# Mutations in a minibinder directed at a cyanobacterial nucleotide pyrophosphohydrolase

The target was a nucleotide pyrophosphohydrolase from Cyanobacteriota.

Target sequence: MNNTALSFLDDGQSITSVVSALHNYFKNSYSSAKVKRSELLSQLESATGAEEAALLEELQQTAELLTMFGALSDSLSIADRILHSHAVIKAMGMDSELYQPHIETEDEIERDRALAQSRHKPAL

Starting binder sequence: FDRKKFEDLISRIRKILEEYIKFKIKAEKSGSSSKKEKEYEKKALEYLKELLEEILKEIEKIEKA

The two are predicted to dock like this:
């Protein structure tokens, strides 16, 4: 009953292709759940009584879906980048250094390093 | 909705992908045959499909509640 969403995972696909398709699927599922959450919040503004209770329950369900879809999308995004990067071998051979599996600018890397240094002294 | 089961399934998916990537790098260094690579890839895909089917069941539980 639940296999229609994954019918594109038929035999014969490479693992790289499967991971990319799954990433897109859960990313799109996440986006759709975000839209549904916004719609529920809008309806909730004028809801009372039993309608309000039903909307709150549906909002809780949507929040759980967002958590699941987000975790799946994030995990698959990382694997998708590694598998599609021609640096897969370099990434594993550079255990002590970051390979660049996503195209980050030098400014973003410097900002992230400065932020990490700031967090090293949070409560000292 | 069983959050602990979901987190375990995600962790197992990550592990399968990590082991596949490690195998691919090891196979390149040792010059492994393409038959071994295809066989391991097929096993990894079968495991991944099984775990994803379980995740979809957990998602259906949320949608049916």
């Amino acid at each position: 009953m639940n296999n229609t969403a994954l019918s594109f995972l038929d035999d014969g696909q490479s693992i790289t292709s499967v991971v990319s398709a799954l990433h897109n699927y859960f990313k799109n599922s996440y986006s759709s759940a975000k839209v549904k959450r916004s719609e529920l919040l809008s309806q909730l503004e004028s809801a009372t009584g039993a309608e309000e209770a039903a909307l709150l329950e549906e909002l809780q369900q949507t929040a759980e879906l967002l958590t699941m879809f987000g975790a799946l999308s994030d995990s698959l995004s990382i694997a998708d980048r590694i598998l599609h990067s021609h640096a897969v071998i370099k990434a594993m051979g550079m255990d002590s250094e970051l390979y660049q599996p996503h195209i980050e600018t030098e400014d973003e890397i410097e900002r992230d390093r400065a932020l990490a240094q700031s967090r090293h002294k949070p409560a000292l | 909705f069983d959050r602990k089961k979901f987190e375990d399934l995600i962790s197992r998916i990550r592990k399968i992908l990590e082991e596949y990537i490690k195998f691919k790098i090891k196979a390149e260094k040792s010059g492994s045959s393409s038959k071994k690579e295809k066989e391991y890839e097929k096993k990894a895909l079968e495991y991944l499909k099984e775990l994803l089917e379980e995740i979809l069941k957990e998602i259906e539980k949320i949608e049916k509640a």

All structures and outcomes described here were computed, and none was tested experimentally.

## The hydrophobic faces of the two helices

Once F6W+L52Y+I59W was introduced, the binder became a much weaker one in the prediction. Binder F6 had rested on target M68, A71 and L72, binder L52 on target L22 and F26, and binder I59 on target M68 and F69. No reliable complex emerged, possibly because the larger rings crowded these hydrophobic sites.

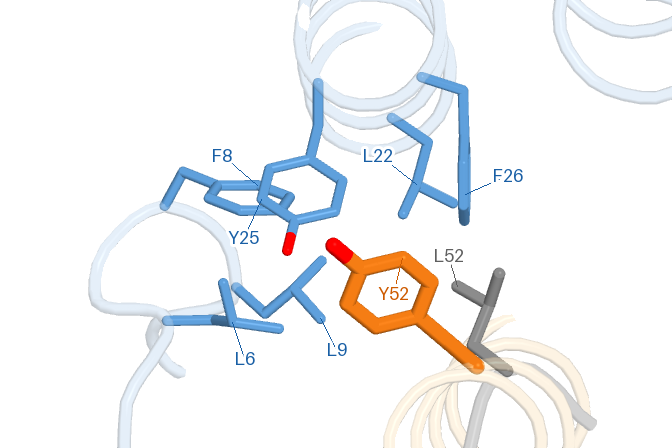
L52Y near target L22, Y25 and F26, with the old side chain in gray, the new one in orange and target residues in blue. The close-ups each come from a single predicted structure, whose polar contacts are dashed; the text follows the consensus of the predictions, so the two can differ.

Y20K+E28Y+L45G, compared with the starting design, produced far looser predicted binding. Binder Y20 and L45 had both lain against target I15, also reaching target L83 and V18, respectively, while binder E28 had no stable partner. The mutant could not be placed with confidence; lysine and glycine probably covered this nonpolar patch poorly.

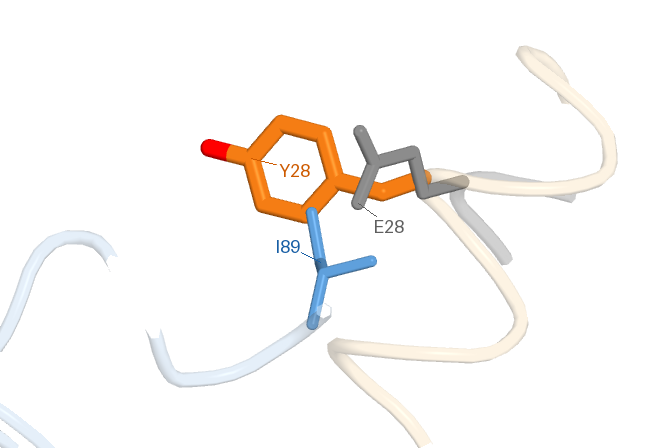
E28Y near target I89, with the mutant overlaid on the earlier pose.

When the binder underwent F1V+L52P+K57T, its complex was expected to form much less readily. Binder F1 had touched target E64 and M68, and binder K57 had no lasting contact. The binding mode became uncertain, plausibly because proline distorted the second helix where binder L52 had met target L22 and F26.

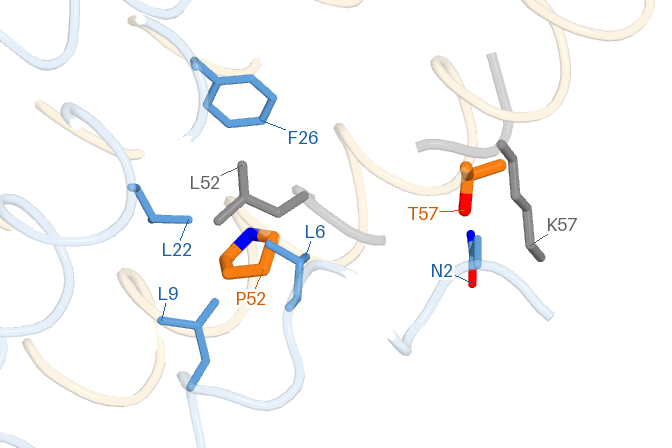
L52P and K57T near target L6, L22 and F26, superposed on the earlier pose.

The I25V+L45I+L52W+L56W mutant was predicted to bind less avidly than the starting design. Binder I25 lay outside the stable interface, but the three leucines had covered target L6, I15, V18, L22 and F26. No dependable pose was found, and tryptophans one helical turn apart may have been too bulky.

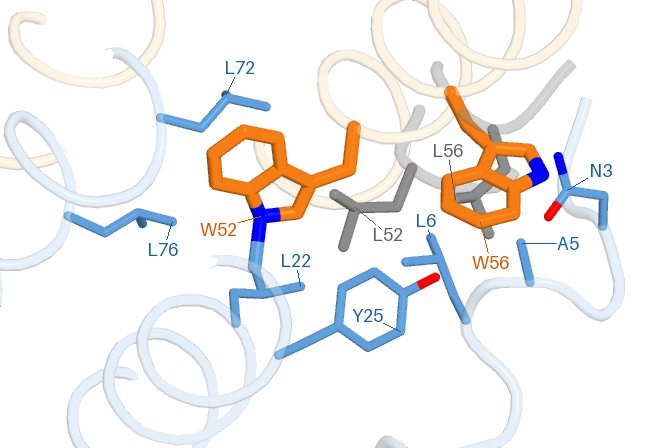
L52W and L56W among target L6, L22, Y25 and L72.

The binder bearing R14K+I21T+L48D was modelled as sticking far worse than the starting design, with no well-defined placement. Binder R14 had hydrogen-bonded to target S75, binder I21 had leaned on target I82 and L83, and binder L48 had grazed target V18 and L22. Polar side chains beside these hydrophobic residues were a plausible cost.

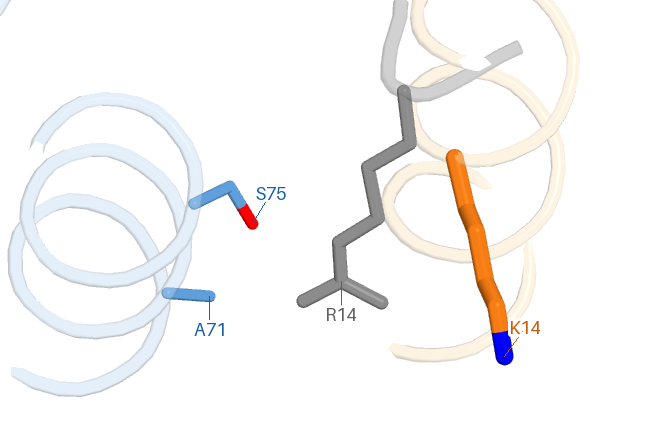
R14K beside target A71 and S75, shown on the earlier pose.

F6A+E53N+A65L was flagged for a possible large loss of predicted affinity, and its pose was unresolved. Binder E53 had no steady partner, and binder A65 had bonded to target Q61 through its backbone. Alanine at position 6 presumably left bare much of target M68, A71 and L72, which the phenyl ring had covered.

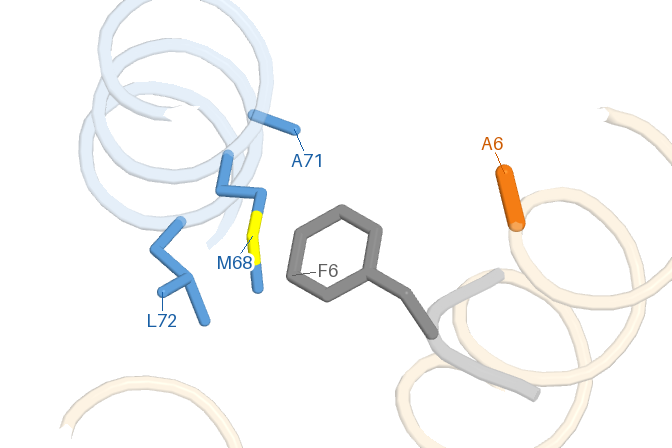
F6A facing target M68, A71 and L72, overlaid on the earlier pose.

## The binder's ends and the surface around target S75

With F1K+K22R+E63Q+A65S introduced, the binder was predicted to be neither tighter nor weaker, and the starting design was retained. The pose shifted, and binder K1 lacked the phenylalanine's contacts with target E64 and M68, suggesting that these were dispensable. Binder Q63 still touched target L65, binder S65 kept the backbone bond to target Q61, and position 22 remained unengaged.

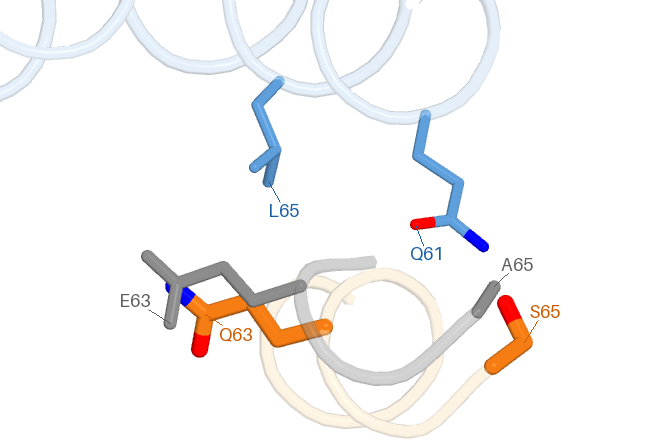
A65S and E63Q beside target Q61 and L65.

I10V+L48Y+E60A gave much looser computed binding than the starting design. Binder I10 had sat on target L72, whereas binder L48 only brushed target V18 and L22, and binder E60 target M1. A tyrosine at 48 may not have fitted, although no trustworthy structure was available to show this.

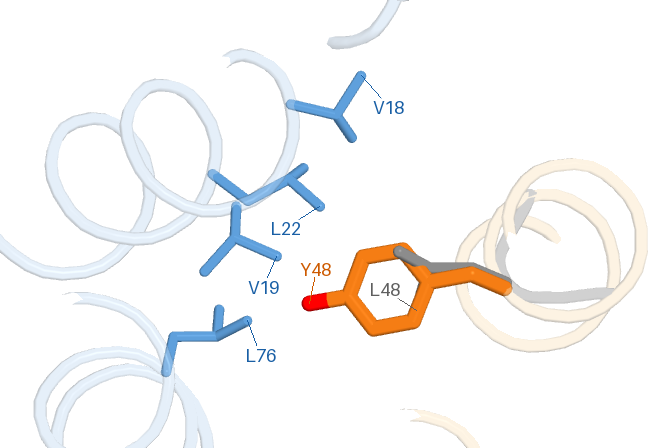
L48Y near target V18, V19, L22 and L76, placed on the earlier pose.

After I10E+E53A+E60D+A65L, the complex was expected to form about as readily as before, so the starting design stayed. In a shifted pose, binder E10 kept the contact with target L72 and added a hydrogen bond to target S75, and binder L56 reached target F26. Binder A53 skimmed target M1 and L6, and binder D60 had no stable contact. The gains may have been offset as binder L65 lost the bond to target Q61, and binder F1 and E41 left target E64 and S14, respectively.

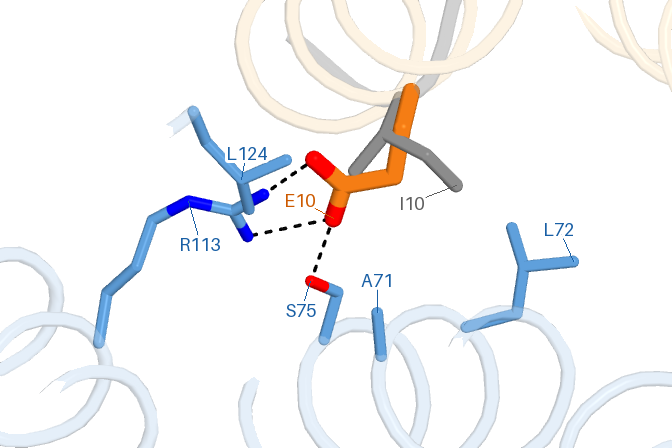
I10E near target A71, L72 and S75, with the old binder laid onto the new pose.

The I10M+R14K+E58N mutant was likely, by the prediction, to bind less avidly than the starting design, and its placement was uncertain. It altered the binder residues on target L72 and S75, along with one that grazed target M68. R14K had now appeared in two weaker mutants, hinting that lysine replaced arginine's hydrogen bonding poorly, though it was never tested alone.

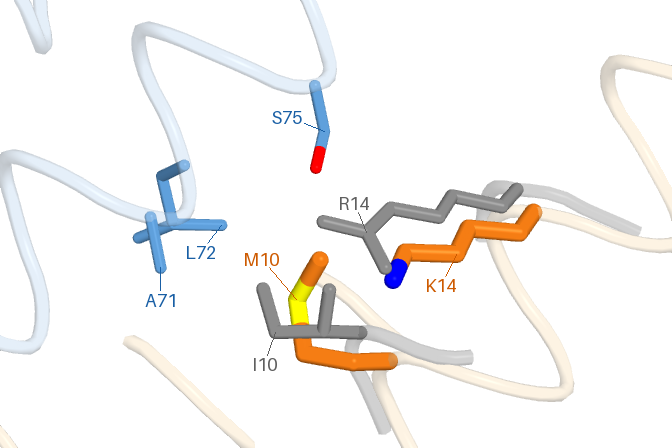
R14K and I10M near target A71, L72 and S75, superposed on the earlier pose.

A binder carrying I25L+E41D+I55M+E63A was predicted to adhere far worse than the starting design, without a settled pose. Binder I25 had been unengaged, while binder I55 and E63 had touched target L72 and L65, respectively. Binder E41 had hydrogen-bonded to the backbone of target I15, which the shorter aspartate may have been unable to reach.

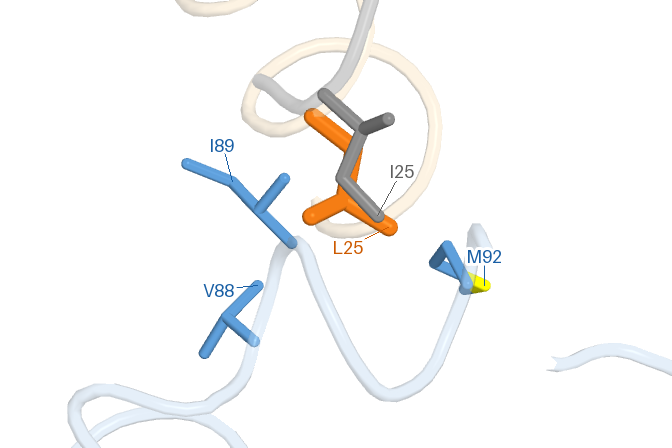
I25L near target V88, I89 and M92, shown on the earlier pose.

## The target's N-terminal region and the rim at H86

I10V+A44S+L56M was flagged for a possible gain in predicted affinity and became the best design so far. Binder V10 still met target L72, and binder S44, like the alanine, only brushed target I15. Binder M56 spanned target L6 and F26, where leucine had touched only L6, and the shifted pose brought binder L17 against target V19. Methionine's flexible reach may have helped, although the mutations were not separated.

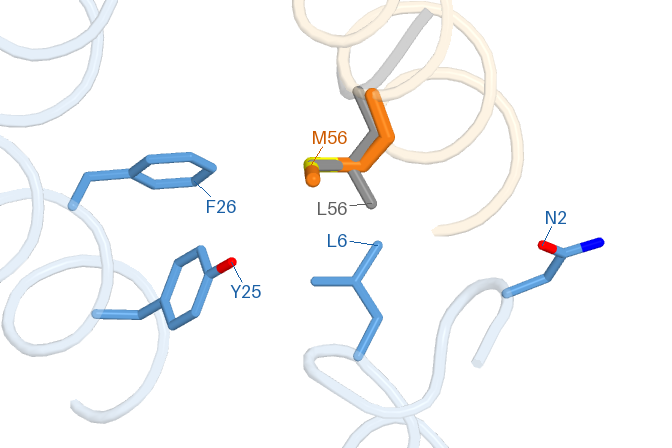
L56M among target N2, L6, Y25 and F26.

Once I21V+F23Y+M56F was added, the binder became weaker in the model. Binder V21 remained on target I82 and L83, and position 23 stayed clear of the target. Binder F56 added target A5 and Y25 to the methionine's partners, while binder E28 traded its packing on target H86 for a salt bridge with target K90. These contacts did not readily explain the loss.

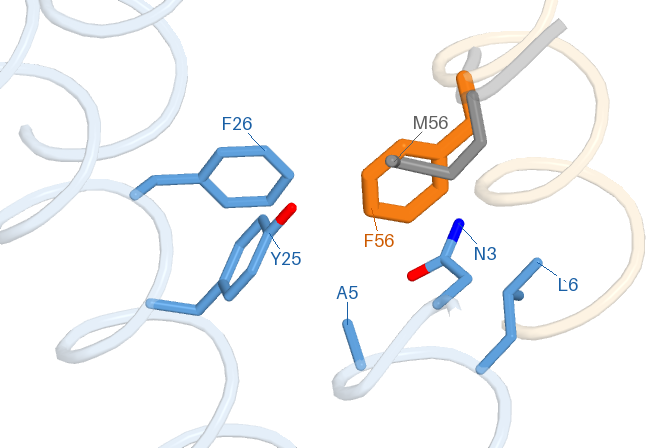
M56F among target A5, L6, Y25 and F26.

L17R+K49H+L52M+E63D, relative to the best design so far, produced much looser predicted binding and no credible pose. Binder K49 had grazed target L9, binder L52 had met target L22 and F26, and binder E63 target L65. Arginine at 17 was a likely liability, placing a charge where leucine had nestled among target I15, V19 and A79.

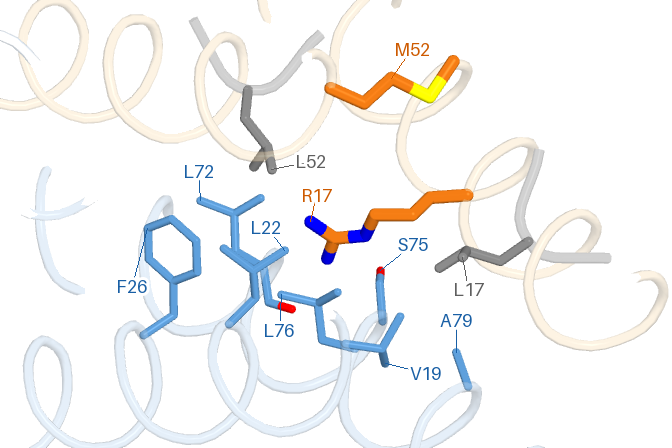
L52M and L17R near target V19, L22, F26 and A79, overlaid on the earlier pose.

When the binder underwent I25P+E28Q+E41L, its complex was expected to form far less readily, and its position became indeterminate. Binder I25 had skimmed target H86, to which binder E28 was hydrogen-bonded. Proline probably disturbed the first helix, and leucine at 41 could not supply the side-chain bond to the backbone of target I15.

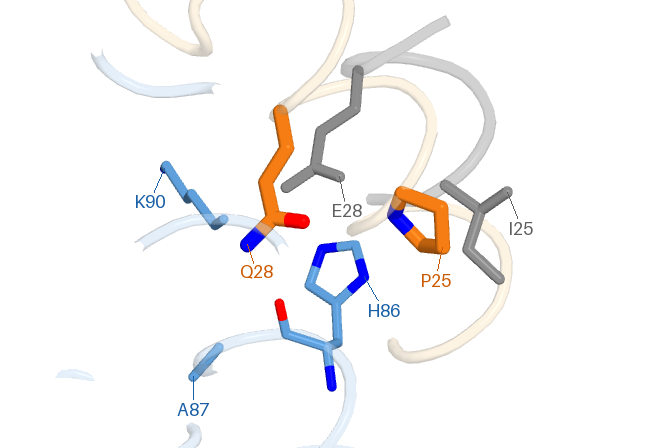
E28Q and I25P near target H86, A87 and K90, placed on the earlier pose.

The K24Y+L45V+K49L+I62L mutant was predicted to bind less avidly than the best design so far. Binder Y24 extended from target H86 to K90, and binder L62 kept target E64, L65 and M68. Binder V45 exchanged target V18 for D11, and binder L49 met target L9 and D11. That aspartate thus lay beside nonpolar side chains and the like charge of binder E46, a possible source of the penalty.

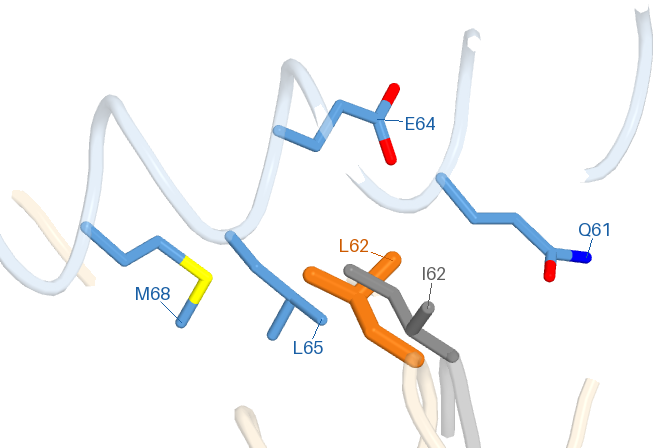
I62L beside target Q61, E64, L65 and M68.

The binder bearing K24L+K26L+I62V was modelled as sticking better and became the best design so far. Binder L24 lay against target H86, as lysine had, and position 26 remained away from the target. Binder V62 kept target L65 and M68 while trading target E64 for Q61. Leucine may have offered the histidine ring a better surface, but the contacts changed too little to assign a cause.

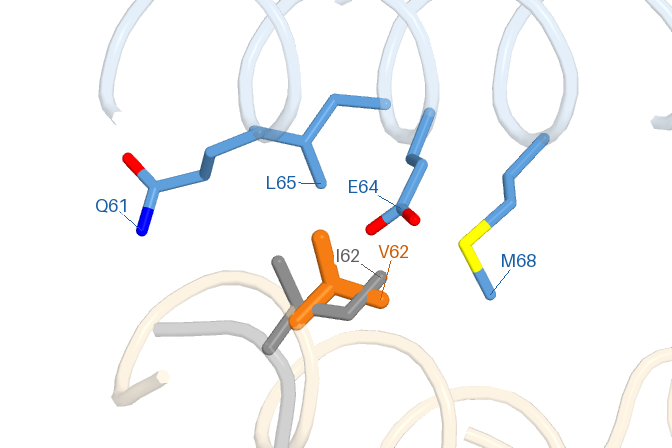
I62V beside target Q61, E64, L65 and M68.

V10G+L24F+E53D was flagged for a possible large drop in predicted affinity. Binder G10 lost target L72 and only grazed target S75, binder F24 stretched beyond target H86 to K90, and binder D53 drew back from target M1. New contacts of binder F1, I21 and I25 with target T67, Y99 and H86, respectively, did not compensate. Glycine may have both left a gap and loosened the helix.

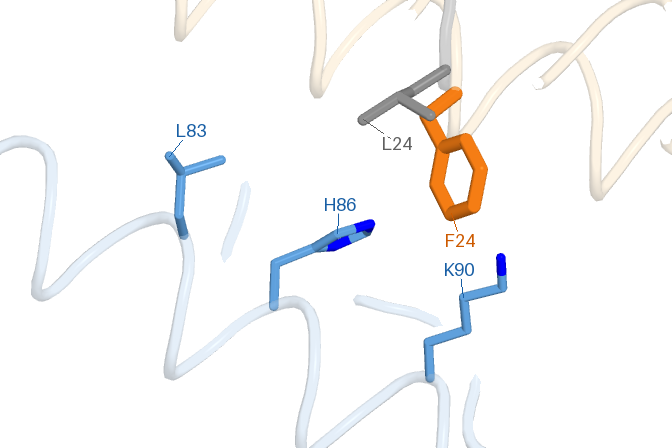
L24F near target L83, H86 and K90.

With F1S+I25N+K43R+E53D introduced, the binder was predicted to be tighter, and these mutations were kept. Binder S1 gave up target E64 and M68, binder N25 gave up target P101, and position 43 stayed unengaged. Binder D53 retained target M1 and hydrogen-bonded to the backbone of target N2, while binder K49 and L52 gained target M1 and binder M56 gained target N3. A closer hold on the target's N-terminus may explain the gain, though E53D had also occurred in a much weaker mutant.

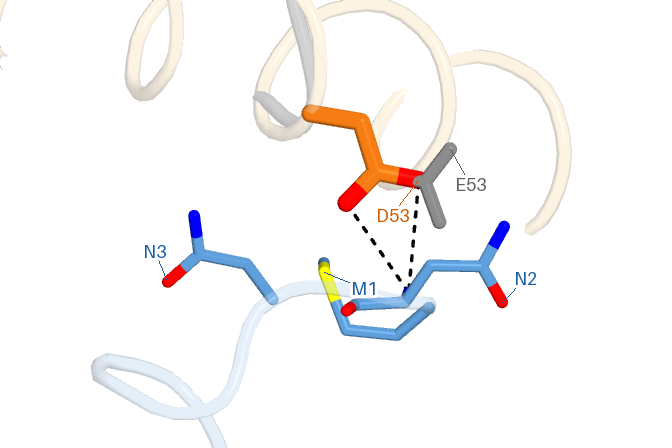
E53D beside target M1, N2 and N3.

## What the predictions favor

The best design overall combined I10V+A44S+L56M, K24L+K26L+I62V and F1S+I25N+K43R+E53D. It had a confidently modelled interface and was predicted to bind far better than the starting design.

Final binder sequence: SDRKKFEDLVSRIRKILEEYIKFLNLAEKSGSSSKKEKEYEKRSLEYLKELLDEIMKEIEKVEKA

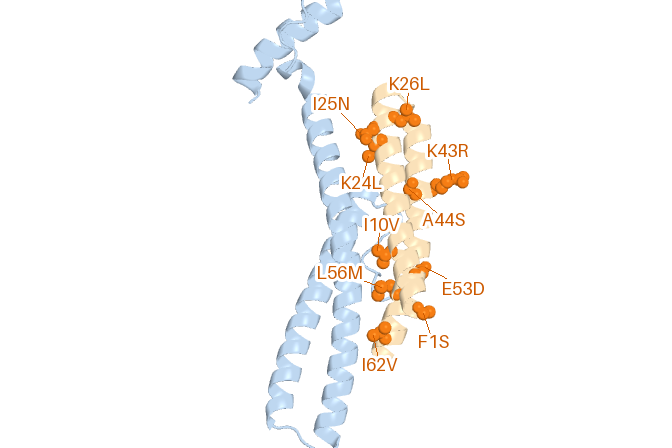
The final complex, with the target in pale blue, the binder in pale orange and side chains that differ from the start as orange spheres.

The predictions favored two intact helices presenting mostly medium-sized hydrophobic side chains, although every mutation was assessed alongside others. On the first helix, binder F6 and V10 covered target M68 and L72, while binder L17, Y20 and I21 covered target I15, V19, A79, I82 and L83. On the second, binder L45, L52, I55, I59 and V62 ran from target I15 and V18 past L22 and F26 to L65, M68, F69 and L72. Flexible methionine suited position 56, against target L6 and F26, and leucine suited position 24, against target H86.

Polar contacts bordered this core. The favored design paired binder R14 with target S75, binder E28 with target H86, and binder K49 with target D11. Binder E41 and D53 offered carboxylates to the backbone of target I15 and N2, respectively, and the binder's C-terminal backbone bonded to target Q61. Position 1 needed no aromatic ring, and position 10 tolerated glutamate.

The predictions argued against proline or glycine within the helices, charges at binder positions 17, 20 and 48, and new aromatic rings at 24, 52 and 56. Every mutant that replaced binder F6, R14, E41, L45 or L52 fared worse, so these residues appeared safest left unchanged.